# Editing a minibinder against the chaperone Skp

The target is the molecular chaperone Skp from Bacteroidota.

Target sequence: MPLMVFSQDLKVGYIDAEQIMMAMPEIADIEKQMSEYNAQNTKYLQEMEAEIQKEEAKYKEMEATATATMKADQEAKIQTLYQRYQTTVRTIQQDAQQKQASLLKPVQERVVKAIESVGSKNNYLFILDKNTMIYKSAKTVDVTALVKKELNIK

Starting binder sequence: SRAEKKMELRWELIKIFRNMFKSFQGMMKGFLESFRLNFNGPGGGNKTGSSPFSAEEMYQAALKPNQEEYEKEFEAIEKKIKKL

Computed backbone of the complex, before any changes:
């Protein structure tokens, strides 16, 4: 008897979450922001490389005539520039990753809220991501279009 | 000379950093284009969701093998520089 009470609420939906996210207008703006950010960082790294090359050229010019102290000071300068470059590459990668994740978070939240709204309004027991399903019967419902309508996207 | 060998090895490392950075940018663009839904942001762990990972955790999982591959090469060359 208890099992029959729940058969009336057994609606299972699925979505193509990737299709929904890629249709969000915010994704194109995020791609542009990240492209500009990465171009600026690439230019900055190229400038640091040029500075290292400049200081290495100075070392080569002085190598035969400079005192041991002067050569050691110049080598220490080059080592410092190299260490800054190494640290900067790693920092930029971490910052770029965090920037993209932060920009995506509100978009993801908007999609999750739309999925929850569609599920609640239409009495779905579950709405699953299409890509996690090995098998789905004809009884499961593709709610991707309903979620797109909820988000007012095409 | 010893200094020239250090410069050559440092430029080998710089080339590896360039390749790592370029690979990283390509992987980030690919992640954005193939986008995955994140159900486990702050507060998401108490909901019935499909994924236990945040967007940050998914980025780290996708990027970590790339960073580990280059890190091995870095350590080998840094070891050579130390011996000079």
């Amino acid at each position: 008897m208890p099992l029959m009470v729940f058969s009336q609420d057994l609606k299972v939906g699925y979505i193509d979450a990737e299709q929904i996210m890629m249709a969000m207008p915010e994704i194109a703006d995020i791609e542009k922001q990240m492209s500009e950010y990465n171009a600026q960082n690439t230019k900055y790294l190229q400038e640091m490389e040029a500075e290292i090359q400049k200081e290495e050229a100075k070392y080569k010019e002085m190598e035969a005539t400079a005192t041991a102290t002067m050569k050691a000071d110049q080598e220490a300068k080059i080592q410092t520039l190299y260490q800054r470059y190494q640290t900067t590459v790693r920092t930029i990668q971490q910052d770029a990753q965090q920037k993209q994740a932060s920009l995506l978070k509100p978009v993801q939240e908007r999609v999750v809220k739309a999925i929850e709204s569609v599920g609640s309004k239409n009495n779905y027991l579950f709405i699953l991501d299409k890509n996690t399903m090995i098998y789905k019967s004809a009884k499961t419902v593709d709610v991707t279009a309903l979620v797109k309508k909820e988000l007012n996207i095409k | 000379s010893r200094a020239e060998k250090k410069m050559e090895l440092r430029w080998e490392l710089i080339k590896i950093f360039r390749n790592m950075f370029k690979s990283f940018q390509g992987m980030m663009k690919g992640f954005l284009e193939s986008f995955r839904l994140n159900f486990n942001g702050p507060g998401g762990g108490n909901k019935t969701g499909s994924s236990p990972f945040s967007a940050e955790e998914m980025y780290q999982a996708a990027l970590k093998p790339n960073q580990e591959e280059y890190e091995k090469e870095f350590e080998a060359i840094e070891k050579k520089i130390k011996k000079l």

All structures and effects described here come from computation, and none has been measured by experiment.

## M7V, F17W and A55R

M7V, F17W and A55R are predicted to make a far looser binder than the parent sequence, the best design so far. In binder helix 1, Val7 exchanges methionine's contact with target Tyr59 for Lys60, while Trp17 reaches beyond phenylalanine's partners to target Tyr82 and Arg90. Arg55 in helix 3 hydrogen-bonds to target Gln108. However, the binder shifts, and its Arg10 loses target Gln79. The added bulk may displace a good fit, though no edit can be singled out. The starting sequence stays.

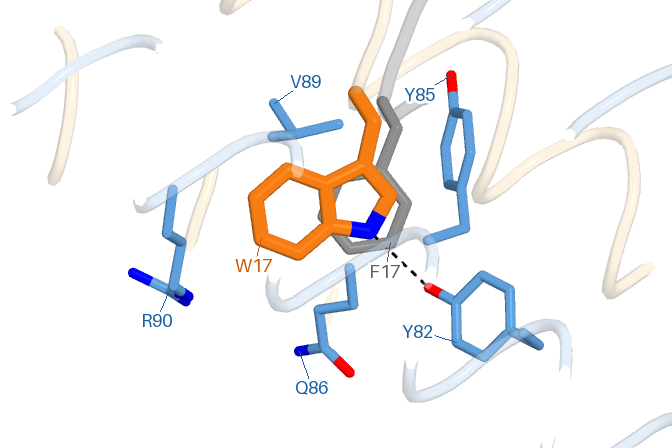
F17W beside target Tyr82, Tyr85 and Arg90, with the old side chain gray, the new one orange and target residues blue. Only one of the repeated predictions is pictured each time, with dashes for its possible hydrogen bonds; only those that persist from model to model count as bonds in the text.

## A55D and Y59F

Owing to A55D and Y59F, both in helix 3, the modelled complex weakens. Binder Tyr59 lies against target Gln97, Gln100 and Ala101 and hydrogen-bonds to Gln100. Phenylalanine, lacking the hydroxyl, retains only Gln97. Binder Asp55 merely grazes target Lys105, so its charge probably offers little compensation. Both edits are dropped.

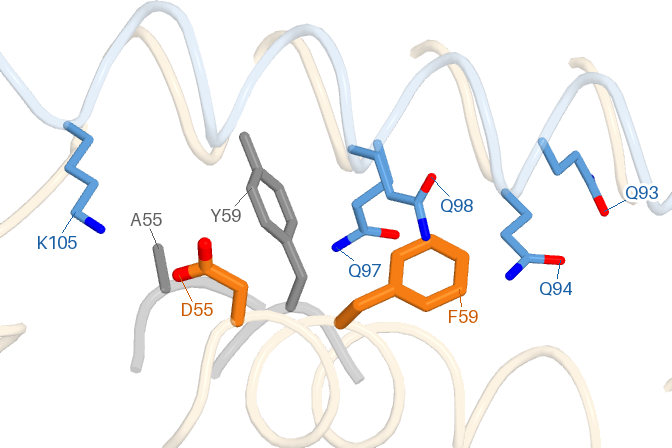
Y59F and A55D near target Gln97 and Lys105, with the old binder laid onto the new pose.

## R10P and F17L

R10P and F17L, both in helix 1, are expected to impair binding severely and are discarded. Binder Arg10 normally forms a salt bridge with target Glu75 and a hydrogen bond with Gln79, while binder Phe17 covers target Tyr85, Gln86 and Val89. The candidate cannot be placed reliably, so its contacts are unknown. Proline is a plausible cause, since it removes the charge and interrupts helical hydrogen bonding.

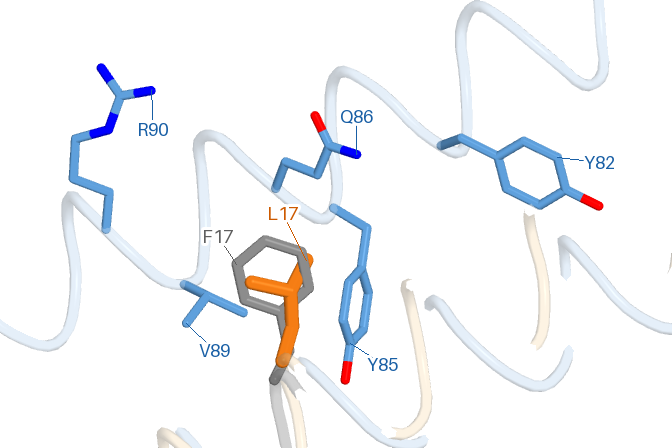
F17L beside target Tyr85, Gln86 and Val89.

## F21Y, S34P and E56D

Per the model, F21Y, S34P and E56D probably lower affinity for the target. Binder Tyr21 gains hydrogen bonds to target Asn38 and Asn41, but the shorter Asp56 loses glutamate's bond to target Gln97. Pro34 sits at the end of helix 1, where binder Leu32, Phe35 and Leu37 each lose packing, suggesting a local distortion. The parent sequence stays.

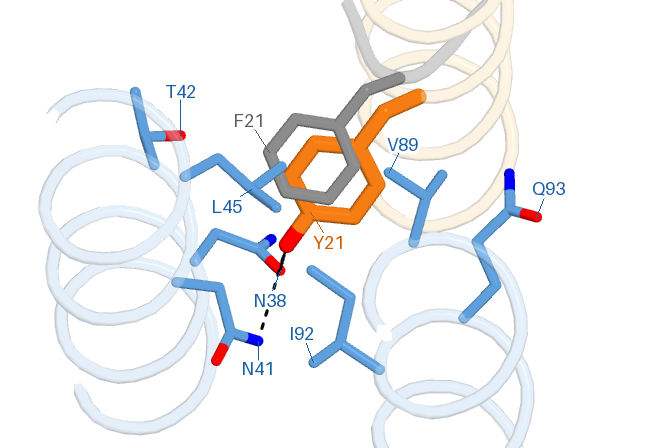
F21Y among target Asn38, Asn41, Leu45 and Ile92.

## R18Y, S34H and E56T

The predicted outcome of R18Y, S34H and E56T for engagement of the target is a loss. In helix 1, Tyr18 touches target Thr42 but cannot replace arginine's salt bridge to target Glu49. Binder Thr56 gives up the hydrogen bond to target Gln97. A new bond from binder His34 to target Glu18 apparently fails to offset these losses, and the edits are dropped.

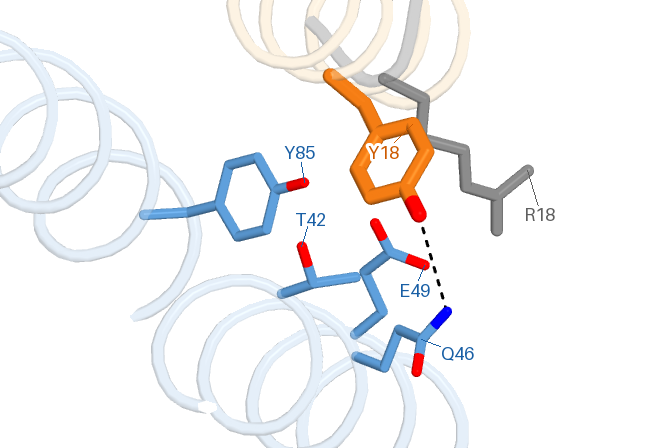
R18Y near target Thr42 and Glu49.

## F17L and P52Y

F17L and P52Y likely make a tighter binder than the parent sequence, according to the model. Binder Leu17 keeps phenylalanine's partners, target Tyr85, Gln86 and Val89, so an aromatic ring seems unnecessary there. In the binder's loop, Pro52 has no lasting contact, whereas Tyr52 reaches target Val112 and may shield that nonpolar surface from water. Binder Glu56 loses its bond to target Gln97, while binder Met20 gains a backbone hydrogen bond with target Gln93. The edits share the credit, and both enter the parent sequence.

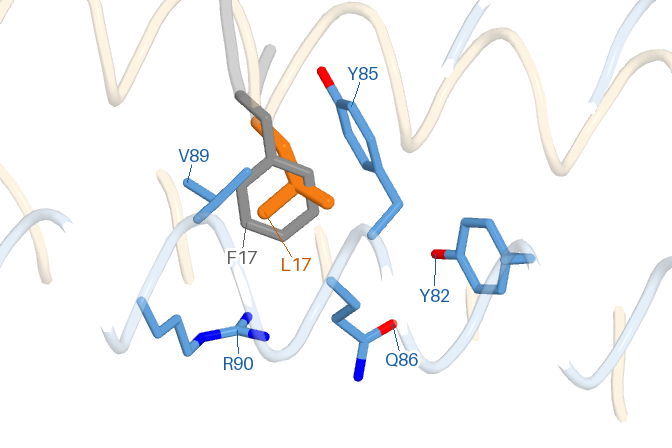
F17L with target Tyr85, Gln86 and Val89.

## L32I and N38E

With L32I and N38E, the complex is predicted to hold about as before. Late in helix 1, Ile32 trades target Ile30 for Ile27 and keeps Glu31, Gln100 and Leu104, suggesting that this patch accepts either aliphatic shape. In the binder's loop, Asn38 only brushes target Gln108, so little is lost when Glu38 finds no partner. Neither edit is kept.

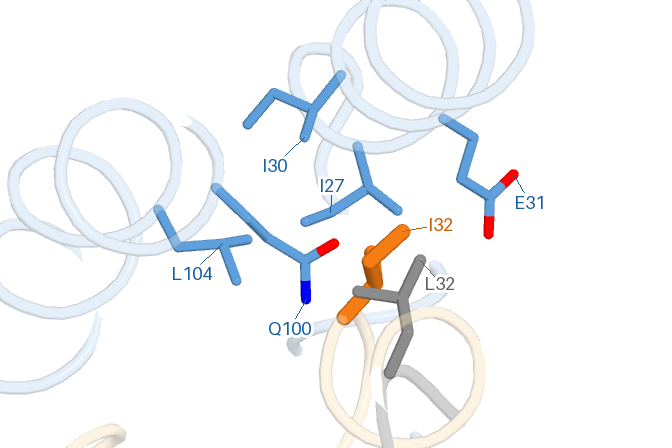
L32I among target Ile27, Ile30 and Leu104.

## L13P and F74I

L13P and F74I probably impair binding, as modelled. In helix 1, Pro13 loses leucine's packing against target Tyr82, and nearby binder Arg10 loses its salt bridge to target Glu75, consistent with a disturbed helix. In helix 3, Ile74 scarcely reaches target Gln86, on which phenylalanine rests. Either edit could contribute, and both are dropped.

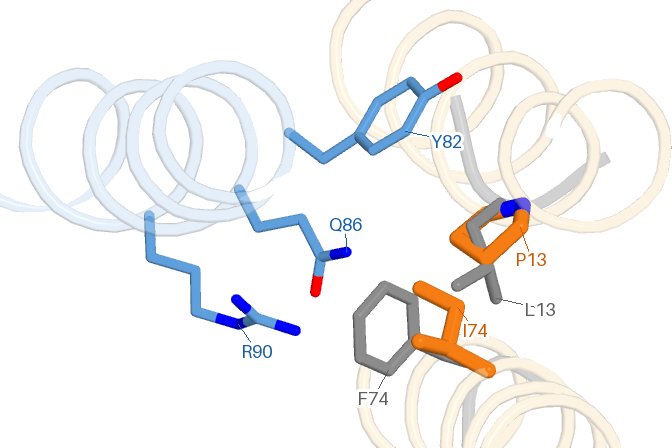
F74I and L13P near target Tyr82, Gln86 and Arg90.

## Q25S and E56G

Per the model, Q25S and E56G probably reduce affinity. Ser25 in helix 1 appears too short to lie against target Asn38 as glutamine does. Binder position 56 has only marginal contact before and after, but glycine's flexibility may destabilize helix 3. The parent sequence is retained.

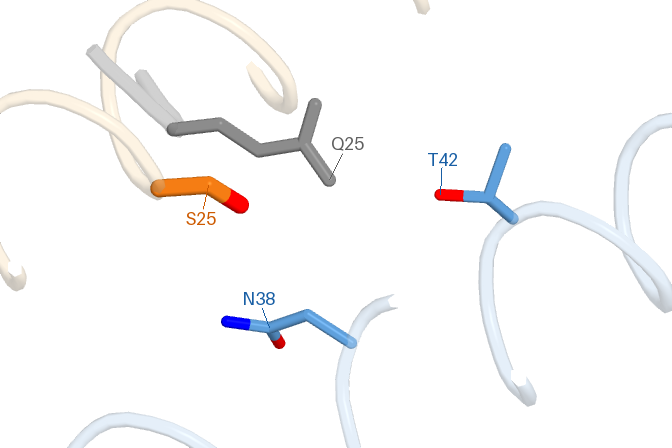
Q25S beside target Asn38 and Thr42.

## L17I and E71D

The computed outcome of L17I and E71D is a loss of engagement. Binder Ile17 keeps target Tyr85 and Val89 but loses Gln86, while Asp71 in helix 3 preserves the salt bridge to target Arg90. Isoleucine branches closer to the backbone than leucine and may fit less well, although aspartate is also a poorer helix former than glutamate. Neither edit is adopted.

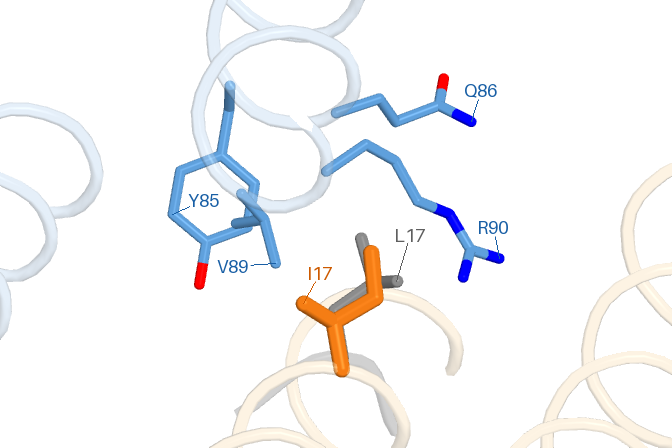
L17I beside target Tyr85, Gln86 and Val89.

## F31V, R36A and L37Y

F31V, R36A and L37Y are predicted to leave the binder neither appreciably tighter nor looser than the parent sequence. In this comparison, Phe31 of helix 1 and Arg36 of the loop only skim the target, and binder Leu37 has no persistent partner. Their replacements engage no better, which may explain the indifference. The edits are set aside.

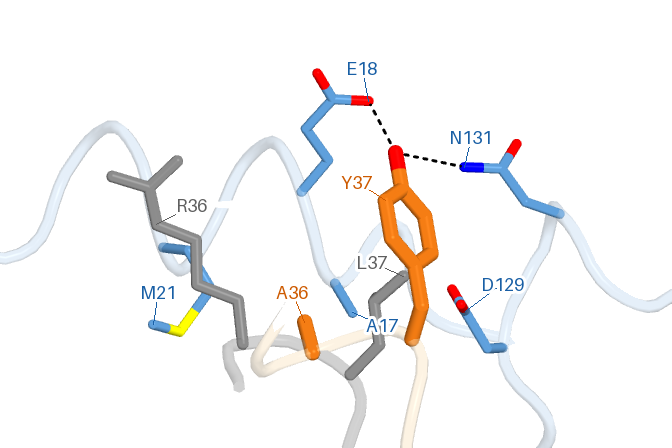
R36A and L37Y near target Glu18, Met21 and Asp129, with the old binder laid onto the new pose.

## M28Q, N40K and Y59F

Owing to M28Q, N40K and Y59F, the modelled complex strengthens. In helix 1, Met28 lies along target Ala96, Gln97 and Gln100, with a backbone hydrogen bond to the last. Gln28 bonds to target Asn38, Gln100 and the backbone of Ala96, so its amide seems well suited to this polar site.

In the loop, Lys40 gives up only faint contacts. Binder Tyr59 already lacks its earlier bond to target Gln100, and Phe59 keeps target Gln97, so removing the hydroxyl may now cost little. Gln28 offers the clearest explanation but is not tested alone. All three edits join the parent sequence.

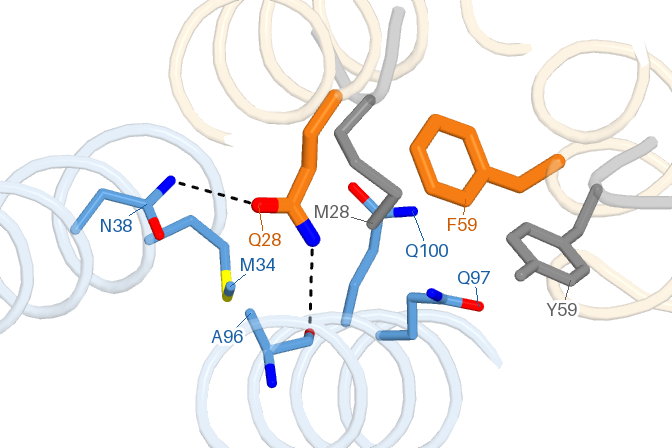
M28Q and Y59F with target Asn38, Ala96, Gln97 and Gln100.

## I14V and F24M

I14V and F24M, both in helix 1, probably make little difference to predicted binding. Binder Val14 loses target Ile52 but keeps Glu49, Tyr82 and Tyr85. Binder Met24 loses target Gln97 but keeps Gln93 and Ala96. Both remain nonpolar and apparently preserve enough packing. The parent sequence stays.

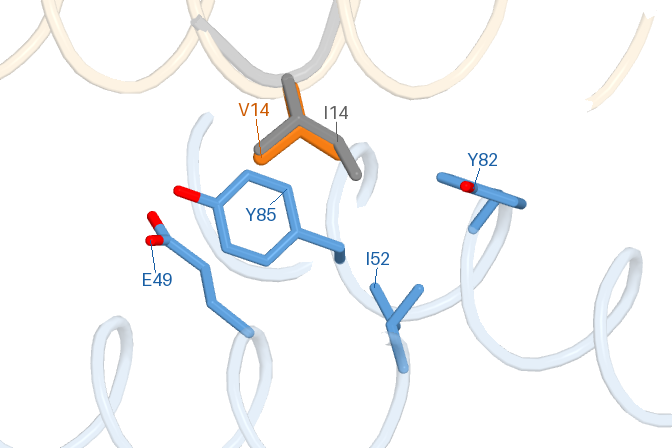
I14V among target Glu49, Ile52, Tyr82 and Tyr85.

## M7F and A55L

Per the model, M7F and A55L probably lower affinity. Binder Phe7 keeps target Glu56 and Tyr59 and adds Ile78. In helix 3, Leu55 touches target Gln108 but loses alanine's backbone hydrogen bond to it, along with packing against target Leu104. Binder Phe31 and Phe35 also lose contacts in that region, suggesting crowding. Both edits are dropped.

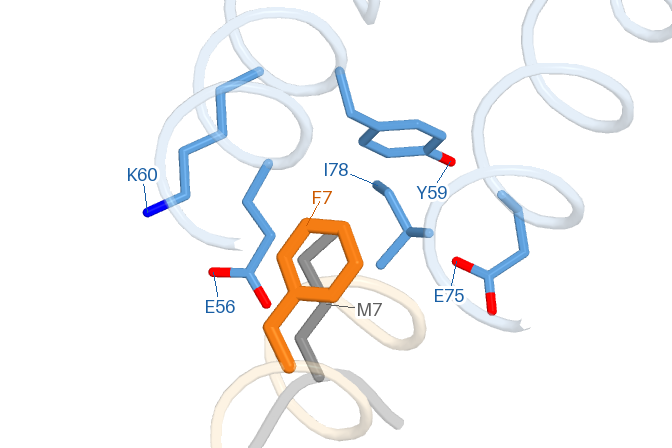
M7F beside target Glu56, Tyr59 and Ile78.

## M7F, F35L and R36K

For M7F, F35L and R36K, the expected outcome is poorer engagement. Binder Phe7 again reaches target Ile78, but in the loop Leu35 only grazes the surface, whereas phenylalanine rests on target Met21, Leu104 and Gln108. Binder Lys36 loses arginine's salt bridge to target Asp129 and its packing against Glu18, so charge alone seems insufficient to hold those contacts. The candidate is discarded.

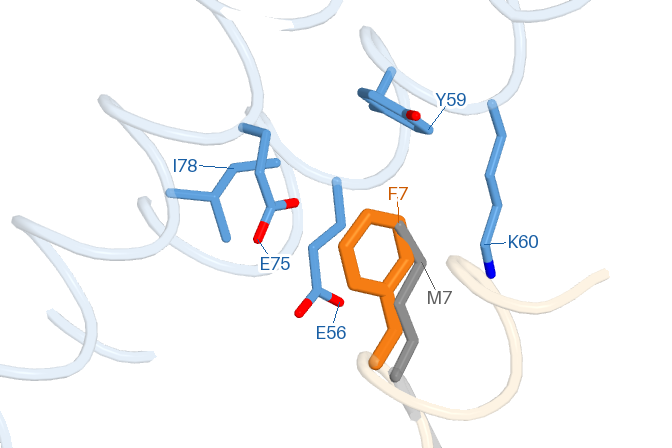
M7F with target Glu56, Tyr59 and Ile78.

## F31Y and F74M

F31Y and F74M are predicted to make a looser binder than the parent sequence. Binder Tyr31 retains target Gln100 and Leu104, but Met74 loses the ring's packing against target Gln86. Binder loop residues Arg36 and Leu37 also shed contacts. The cost could arise at either site, and neither edit is kept.

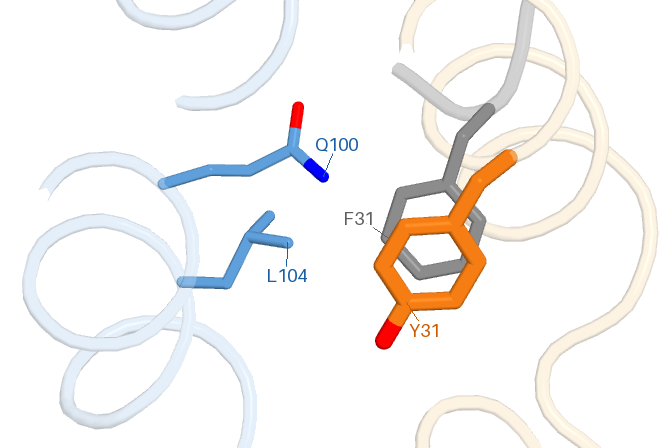
F31Y beside target Gln100 and Leu104.

## K6A and F24T

With K6A and F24T, both in helix 1, the modelled complex stays about as strong as before. Binder Ala6 forfeits lysine's salt bridge to target Glu75, which binder Arg10 also engages. Binder Thr24 loses target Ala96 and Gln97 but hydrogen-bonds to Gln93, perhaps compensating for its smaller surface. The parent sequence is unchanged.

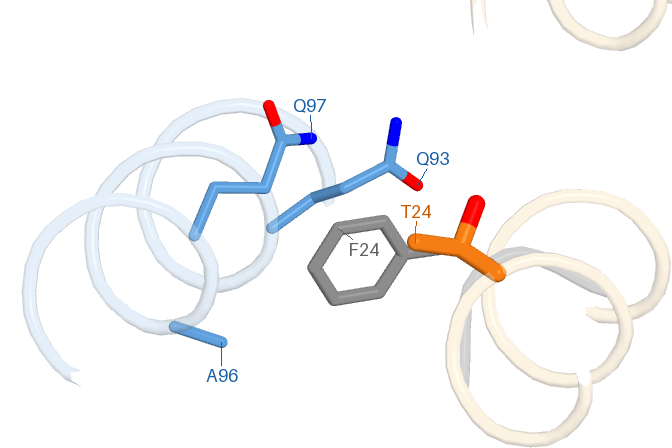
F24T beside target Gln93, Ala96 and Gln97.

## A3N, R18E and F74L

A3N, R18E and F74L are expected to impair binding greatly and are discarded. In the parent sequence, binder Ala3 touches target Tyr59, binder Arg18 pairs with target Glu49, and binder Phe74 rests on target Gln86. Reversing the charge at position 18 could turn attraction into repulsion, but no reliable bound arrangement emerges to confirm this.

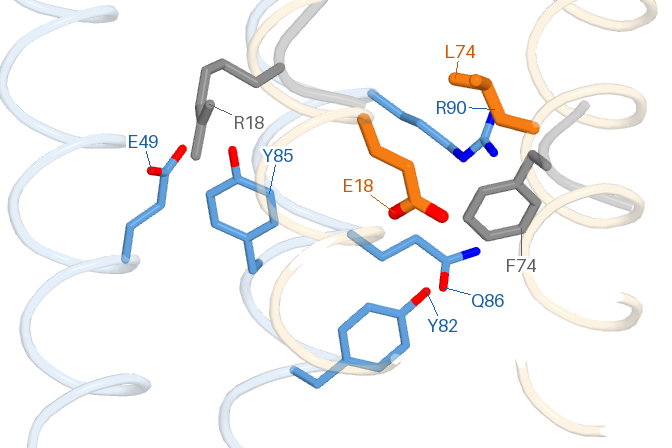
F74L and R18E near target Glu49 and Gln86, with the candidate laid onto the earlier design's pose.

## L17F and F24W

Per the model, L17F and F24W, both in helix 1, probably decrease affinity. Binder Phe17 exchanges target Tyr85 for Arg90, while Trp24 gains no new partners. Nearby, binder Phe21 loses target Gln93, and binder Gln28 loses its bond to the backbone of target Ala96. The larger rings may disturb their neighbours' fit, and both edits are dropped.

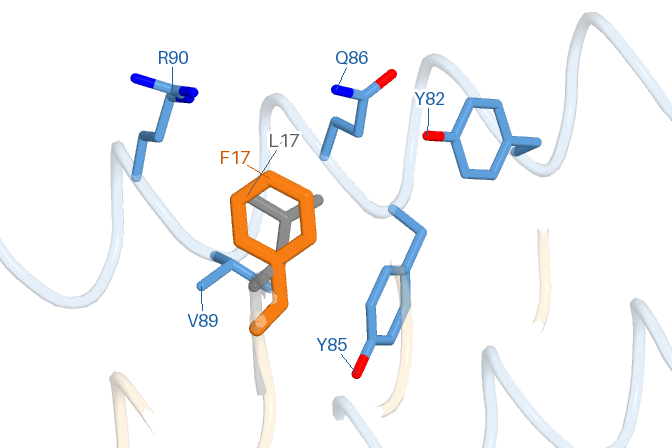
L17F among target Tyr85, Gln86, Val89 and Arg90.

## The resulting design

The best design carries F17L, M28Q, N40K, P52Y and Y59F. It has a confidently modelled interface and is predicted to bind far better than the starting sequence.

Final binder sequence: SRAEKKMELRWELIKILRNMFKSFQGMQKGFLESFRLNFKGPGGGNKTGSSYFSAEEMFQAALKPNQEEYEKEFEAIEKKIKKL

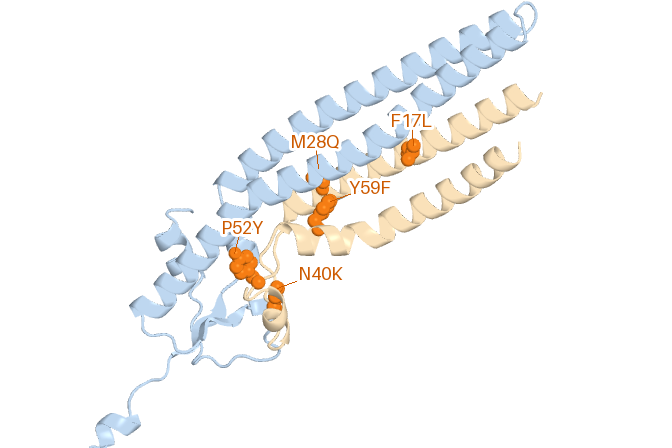
The whole final complex, with the target pale blue, the binder pale orange and side chains that differ from the start as orange spheres.

## What Skp wants from a binder

The predictions favor a long first helix with positive charges at binder positions 10 and 18, facing target Glu75 and Glu49, and nonpolar side chains at binder positions 11, 13, 14, 17, 21 and 32. Leucine is the best-supported choice at 17. Glutamines at 25 and 28 suit the polar surface around target Asn38 and Gln100. Binder positions 6, 14, 24 and 32 tolerate some variation.

In the binder's loop, the favored residues are Phe35 against target Met21 and Leu104, Arg36 against target Asp129, and Tyr52 against target Val112. Helix 3 fares best with a small Ala55, a ring at 59, Glu71 opposite target Arg90, and Phe74 against target Gln86.

The predictions discourage proline in helix 1, loss of the charge at 18, bulky or charged residues at 55, and the tested replacements of binder Met7 and Phe74. Because the edits come in groups, each of these preferences remains an inference. Across the candidates, the predictions favor new contacts that leave the surrounding fit largely intact.